The starting design was a 76-residue minibinder that sat against an HTH LytTR-type domain-containing protein from Pedobacter. Experiments played no part here: all structures and binding effects were computed predictions.

Target: MLSTQNSAQKLIISNSDYIHVVQFDEIVFCQSDGCYTHINLHNGQKHTLAKSLSKICTQLSSNQFIRISQTYLINKTFVNKIDRKKKNLYLLDRITVPFTISLKNLMELISDSIHPKINLTDADNG

Starting binder: MDYPYELVLTGLTEEEFRRVLERFRREYPEYNRRFRDYMRRNGANYQFVFEADDEDMLEAFISVLQEEFGEVLIEA

The two are predicted to dock like this:
């Protein structure tokens, strides 16, 4: 076990009243909207940030998130159905998002286990 | 003592919040005894409260959060 580091696996979102420490497992998907990104949580909450989806992707550095188009980053743990003909993903049985990556690539990314390969770091290498 | 400046945090475990507080006390020893912290249960979730006598201490606490968990993103 790495003694010092562990990826945080949290996103910290601040507004005037609260600091919401959002676990990666609560994030269902993120949606680009102009210069904003919407973070959609499992409980129905939505947080809007004035940052690009690409920047949000770097803070969500875990293979549980898949960039399926320029517009959508999704959490694969919530995918329950893929419509291969319409090229849509269903999240939580109620959210439909289109994907533009190839079906083969999508299936490979969904099947890949969430692993700490990138996060196994300095100590083991010594 | 009156602590009019507060941060309310959700989504941390007790161990994570304690780790942030330990780092805060180490990095800002000049602020010791000028804040209080407590935990309260809200159903199945925890809320952590950091209260301070100086607004600058909130920014310092947020700086420590960023060291532990990465950049704090400001909601639009």
């Amino acid at each position: 076990m790495l003694s010092t580091q562990n990826s945080a696996q949290k996103l910290i979102i601040s507004n005037s009243d609260y600091i919401h420490v959002v676990q990666f497992d609560e994030i269902v998907f993120c949606q680009s909207d102009g210069c904003y990104t919407h973070i959609n949580l499992h409980n129905g909450q939505k947080h809007t940030l004035a940052k690009s989806l690409s920047k949000i992707c770097t803070q969500l550095s875990s293979n549980q998130f898949i960039r399926i188009s320029q517009t959508y980053l999704i959490n694969k743990t919530f995918v329950n159905k893929i419509d291969r003909k319409k090229k849509n993903l269903y999240l939580l049985d109620r959210i439909t998002v289109p994907f533009t990556i190839s079906l083969k690539n999508l299936m490979e990314l969904i099947s890949d286990s969430i692993h700490p390969k990138i996060n196994l770091t300095d100590a083991d290498n010594g | 003592m009156d602590y009019p400046y507060e941060l309310v945090l959700t989504g941390l475990t007790e161990e994570e919040f304690r780790r942030v507080l330990e780092r805060f006390r180490r990095e800002y020893p000049e602020y010791n005894r000028r804040f209080r912290d407590y935990m309260r249960r809200n159903g199945a979730n925890y809320q952590f409260v950091f209260e301070a006598d100086d607004e600058d201490m909130l920014e310092a606490f947020i700086s420590v959060l960023q060291e532990e968990f990465g950049e704090v993103l400001i909601e639009a």

The binder's first strand paired through backbone hydrogen bonds with target Ile19 and Val21. Its C-terminal tail did the same with target Ile12, Ser14 and Thr48, and its second helix leaned on target Ile12 and Ile19. Binder Glu16 and Glu71 formed salt bridges with target Lys10 and Lys51, respectively. Each mutant was compared with the reference, the best design up to that point, and all mutations were in the binder.

Glu75Pro was predicted to make the binder far less sticky toward the target. The tail glutamate had hydrogen-bonded to target Asn15 and His47 and paired with the Ser14 backbone. Proline lacks both a polar side chain and a backbone NH, which may explain why no reliable binding mode emerged.

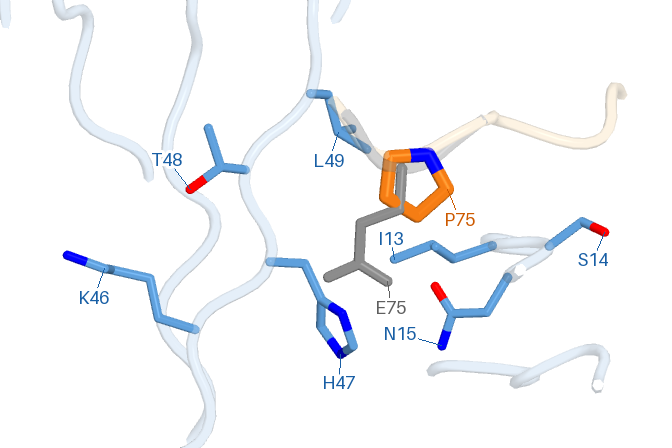
Glu75Pro near target Ser14, Asn15 and His47, with the old side chain gray, the new one orange and target residues blue. Only one of the repeated predictions is pictured each time, with dashes for its possible hydrogen bonds; the text counts only contacts that most of the models share.

Gly70Met severely impaired predicted binding. This glycine, just after the second helix, had only grazed target Ile12, yet the mutant could not be placed convincingly. The turn into the tail may have needed glycine's backbone freedom.

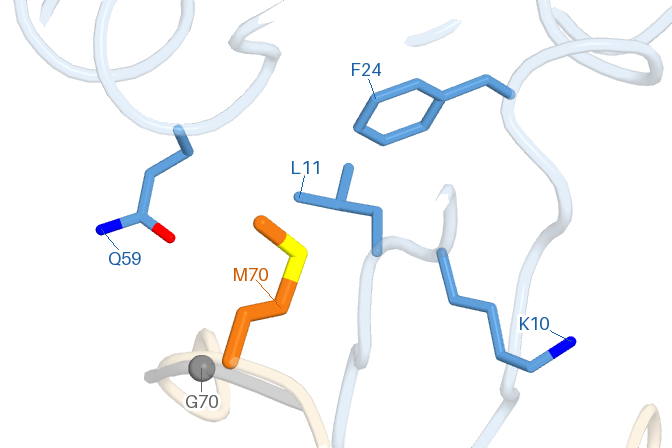
Gly70Met near target Lys10, Leu11 and Gln59.

Against the reference, Leu73Ala was predicted to bind about equally well. The tail leucine had touched target Leu11, Leu49, Lys51 and Gln59. Alanine kept only Leu49 and the backbone pairing with Ile12 and Ser14, while new contacts elsewhere, including a backbone bond from binder Ile74 to target Ala50, perhaps compensated.

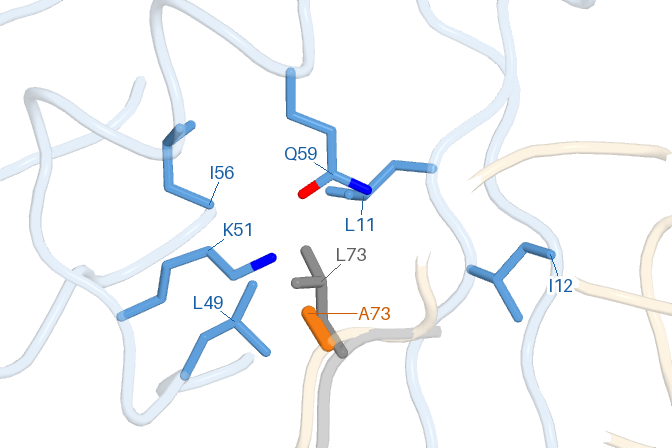
Leu73Ala among target Leu11, Leu49, Lys51 and Gln59.

The predicted affinity of Leu9Lys + Phe69Leu sank far below the reference. Leu9, in the first strand, had rested on target Ile19, and Phe69, in the second helix, on target Lys10 and Ile12. The mutant found no dependable pose; either the charge in a greasy spot or the missing ring could have been responsible.

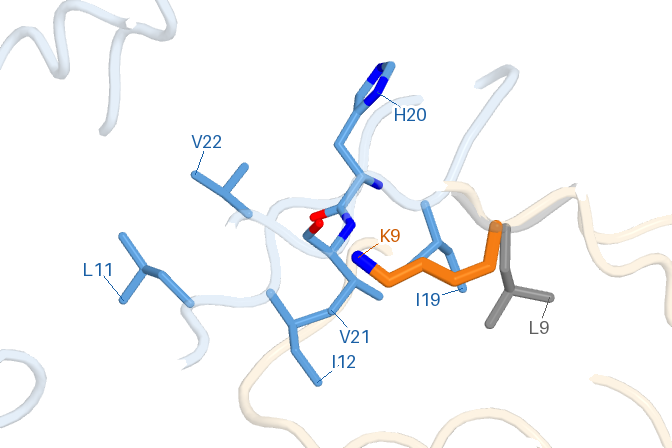
Leu9Lys near target Ile19 and Val21, with the mutant laid onto the earlier pose.

Thr10Ile + Val72Ile rendered the modelled binder stickier, and it became the reference. Ile10 retained threonine's strand pairing and added contact with target Tyr18 and His20, whose rings plausibly suited a nonpolar neighbor. In the tail, Ile72 lay against target Ile12 as valine had. The contributions of the two mutations were not separated.

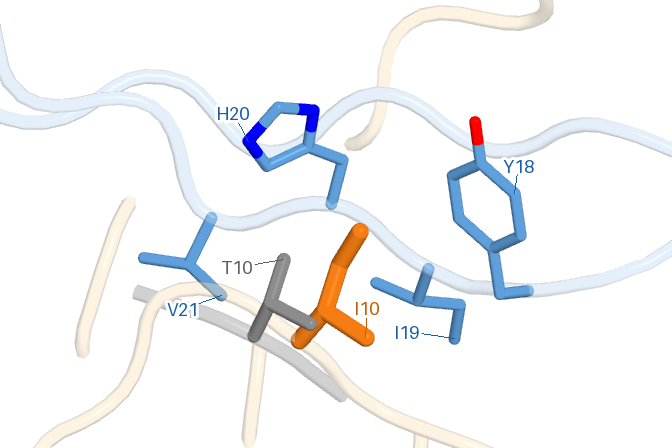
Thr10Ile beside target Tyr18, Ile19, His20 and Val21.

Glu71Tyr impaired computed binding. At the start of the tail, glutamate had supplied the salt bridge to target Lys51 and a backbone hydrogen bond to Gln59. The uncharged tyrosine lost both and merely brushed target Ile12 and Gln59, suggesting that the acid mattered.

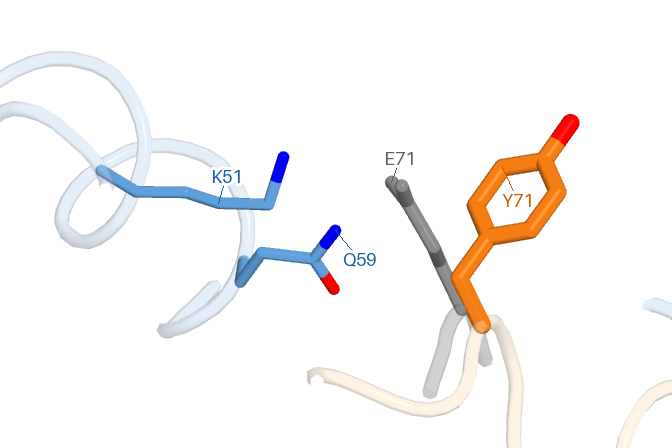
Glu71Tyr near target Lys51 and Gln59.

Compared with the reference, Gly11Tyr + Glu71Leu was predicted to be a much poorer binder. No trustworthy pose was found. Leucine could not replace the salt bridge to target Lys51, and tyrosine may have crowded the loop after the first strand, where glycine had skimmed target His20 and Val21.

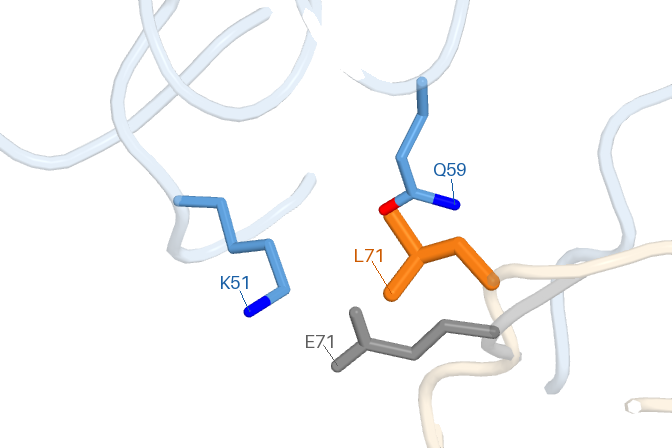
Glu71Leu near target Lys51 and Gln59, with the mutant laid onto the earlier pose.

The Ala76Leu mutant's expected affinity fell below the reference. The terminal alanine had nestled against target Tyr36 and Thr48. Leucine kept the Tyr36 contact and the backbone bond to Thr48 but no longer nestled against the threonine, so the smaller side chain apparently fitted better.

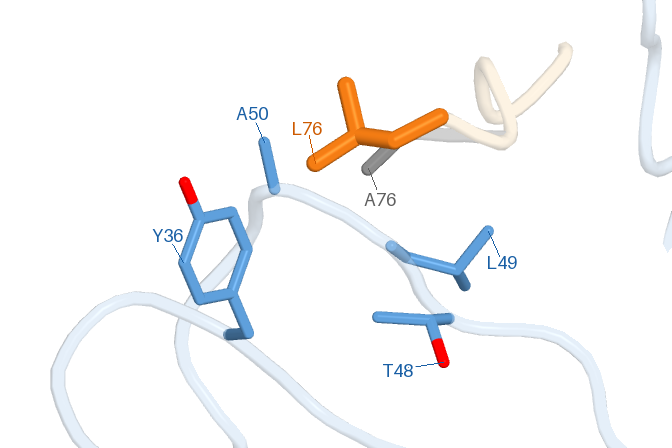
Ala76Leu beside target Tyr36 and Thr48.

Ile74Arg + Glu75Gln made the binder less sticky in the prediction. Arg74, like isoleucine, hardly met the target. Gln75 kept the bonds to target Ser14 and His47 but lost the hydrogen bond to Asn15 and the contact with Ile13. Those losses, or the tail's shift toward positive charge, could account for the decline.

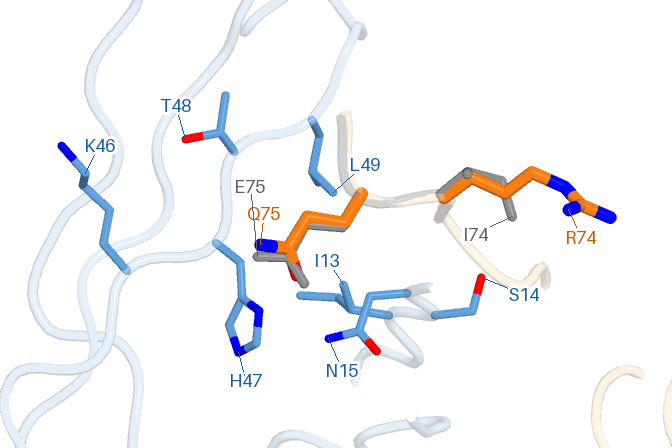
Ile74Arg + Glu75Gln near target Ile13, Ser14, Asn15 and His47.

Leu73Asn improved predicted binding and was carried forward. Asparagine gave up leucine's contacts with target Leu11 and Ile56 but kept Leu49 and the backbone pairing. It added hydrogen bonds to target Lys51, Gln59 and the Ile12 backbone. Since alanine had done about as well as leucine, this site seemed to reward polar partners more than bulk.

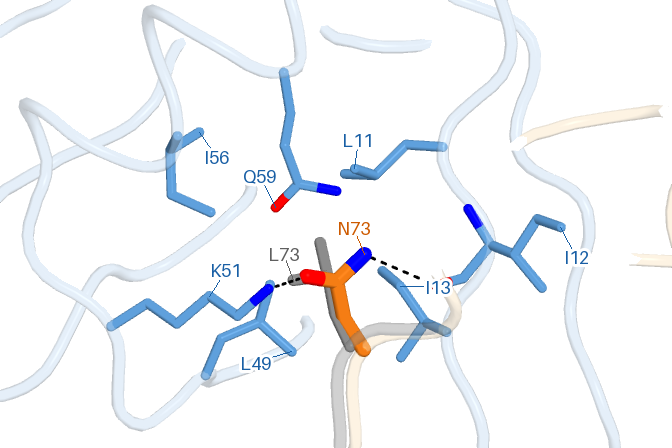
Leu73Asn among target Ile12, Leu49, Lys51 and Gln59.

Against the new reference, Ile10Val + Ile74Glu was predicted to leave binding essentially unchanged, and it was not kept. Valine, also nonpolar and beta-branched, preserved the strand pairing and the contacts with target Tyr18 and His20. Glu74 remained at the fringe of the interface.

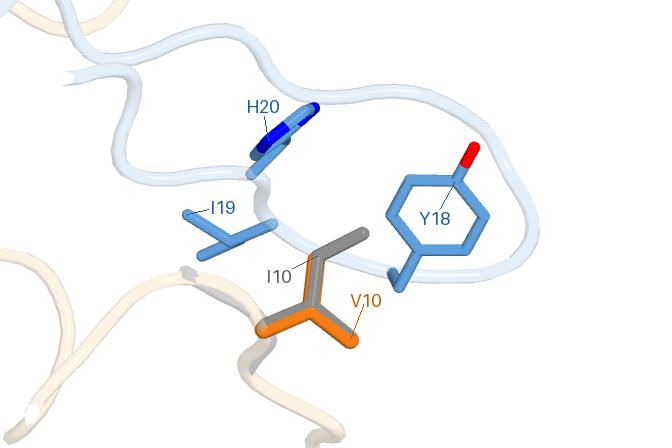
Ile10Val beside target Tyr18, Ile19 and His20.

The modelled affinity of Leu65Trp + Ile74Met dropped far below the reference. Leu65, in the second helix, had lightly touched target Ile12 and Ile19, and Ile74 was similarly peripheral. The mutant had no credible pose. Tryptophan may have been too large for the helix's inner face, but it was not tested alone.

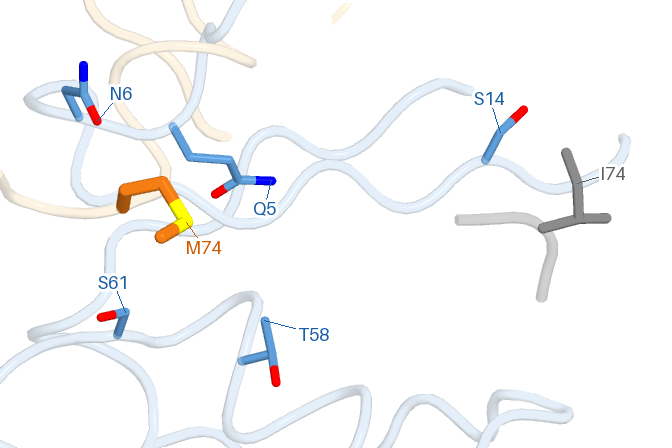
Ile74Met with target Ser14, Thr58 and Ser61, the mutant laid onto the earlier pose.

Phe69Tyr + Ile74Glu was computed to make the binder stickier, and it became the reference. The ring at the end of the second helix left target Ile12 and Val21, kept Lys10 and reached Ala8, while binder Leu65 settled onto target Ile19. Glu74 gained no firm contact. Its presence in an earlier neutral mutant pointed toward tyrosine as the cause, without proving it.

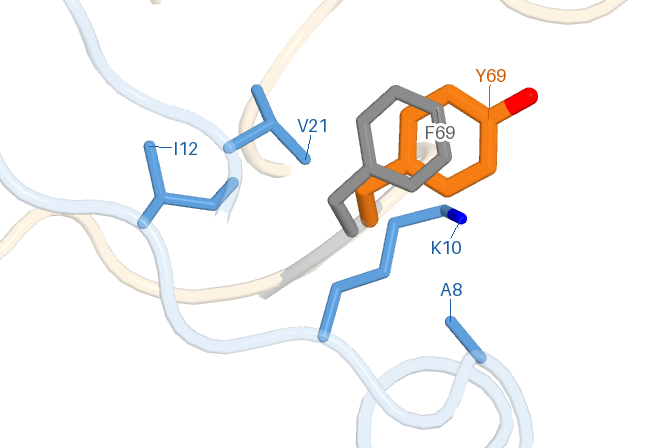
Phe69Tyr near target Ala8, Lys10, Ile12 and Val21.

Leu7Met + Leu9Arg greatly weakened predicted binding. Both strand leucines had made only glancing contact with target Ile19, yet the mutant could not be positioned reliably. As with lysine earlier, a charge at binder position 9 may have disturbed the core, although neither was tried alone.

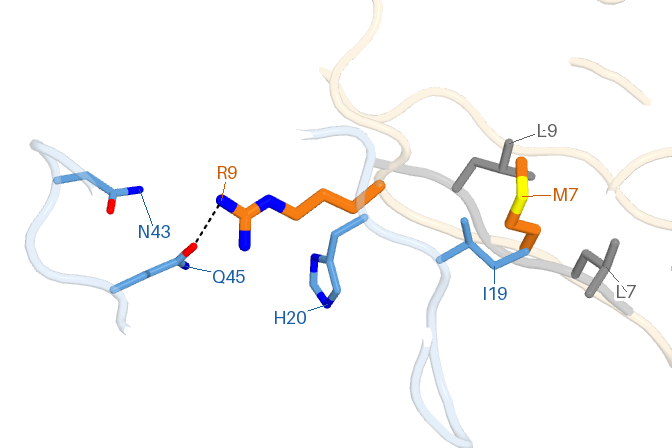
Leu7Met + Leu9Arg near target Ile19 and His20.

Relative to the reference, Glu74Asn was predicted to bind about the same, and glutamate stayed. Both residues only skirted target Ser14 and Leu49, so the negative charge there appeared dispensable.

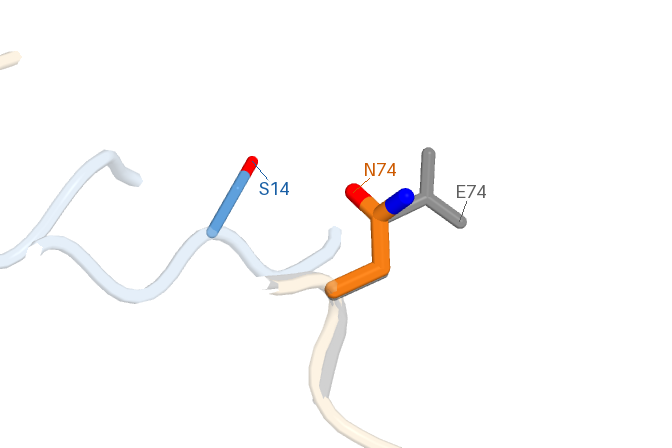
Glu74Asn beside target Ser14.

The Leu12Phe mutant's predicted affinity sank well below the reference. In the loop after the first strand, phenylalanine touched target Val21 just as leucine had, but neighboring binder Gly11 lost its backbone hydrogen bond to target Gln23. The ring may have distorted the loop, though the contacts did not fully explain so large a drop.

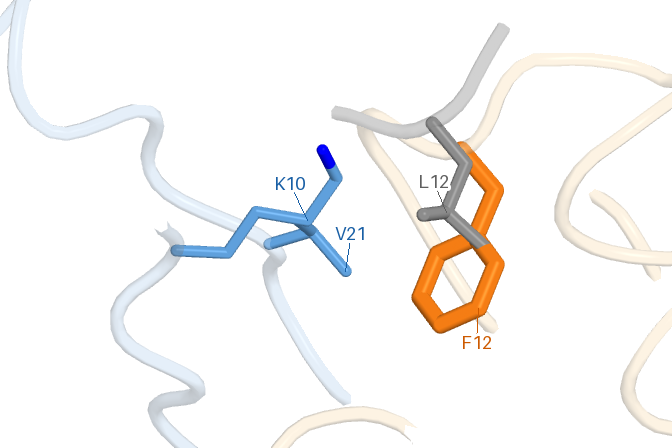
Leu12Phe near target Lys10 and Val21.

Glu68Leu + Glu75Arg left the modelled binder far less sticky. Glu68, in the second helix, had scarcely reached target Ala8, whereas Glu75 had bonded to target Ser14, Asn15 and His47. Neither replacement held a lasting contact. The pose shifted, and binder Glu71 lost its salt bridge to target Lys51. Charge reversal at position 75 was a plausible cause.

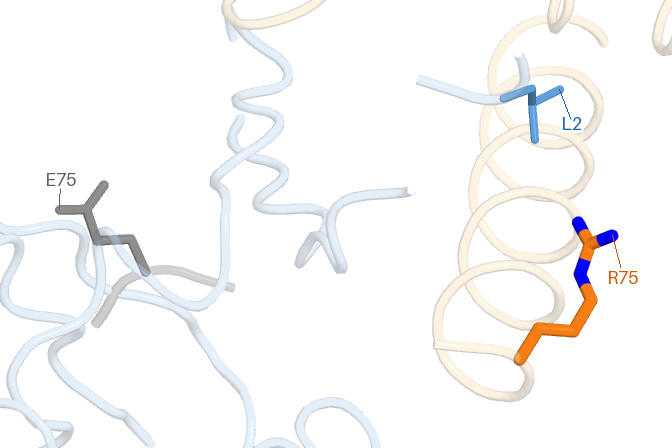
Glu75Arg with target Leu2, the old binder laid onto the new pose.

Glu16Ala + Asn73Met sharply impaired computed binding. Alanine removed the first helix's salt bridge to target Lys10. Methionine restored leucine-like contacts with target Leu11 and Ile56 but surrendered asparagine's side-chain hydrogen bonds. Both polar losses probably contributed, in unknown proportions.

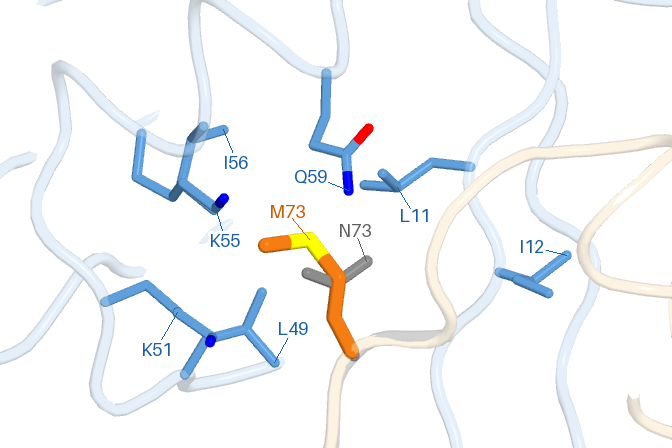
Asn73Met among target Leu11, Leu49, Lys51, Ile56 and Gln59.

The best design carried Thr10Ile + Phe69Tyr + Val72Ile + Leu73Asn + Ile74Glu. It was predicted to bind far better than the start, with a confidently modelled interface.

Final binder: MDYPYELVLIGLTEEEFRRVLERFRREYPEYNRRFRDYMRRNGANYQFVFEADDEDMLEAFISVLQEEYGEINEEA

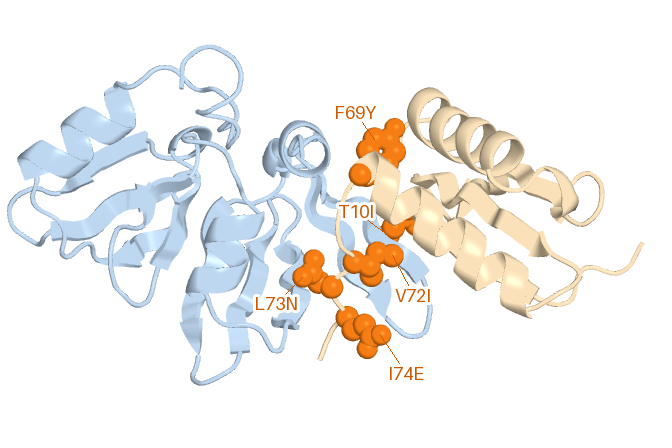
The final complex, target pale blue and binder pale orange, with side chains differing from the start as orange spheres.

Overall, the predictions favored a binder that paired its first strand with target Ile19 and Val21, and its tail with target Ile12, Ser14 and Thr48. Around that backbone, they favored isoleucine or valine at binder position 10 against target Tyr18 and His20, aliphatic residues at binder positions 12, 65 and 72 over target Val21, Ile19 and Ile12, and probably tyrosine at binder position 69.

The favored polar residues were binder Glu16 and Glu71 opposite target Lys10 and Lys51, binder Asn73 bonding to target Lys51 and Gln59, and binder Glu75 facing target Asn15 and His47. Binder position 74 tolerated several side chains. The predictions argued against removing those glutamates, enlarging binder Leu12, Gly70 or Ala76 and, on the weaker evidence of paired mutations, placing positive charge at binder position 9 or bulky rings at positions 11 and 65.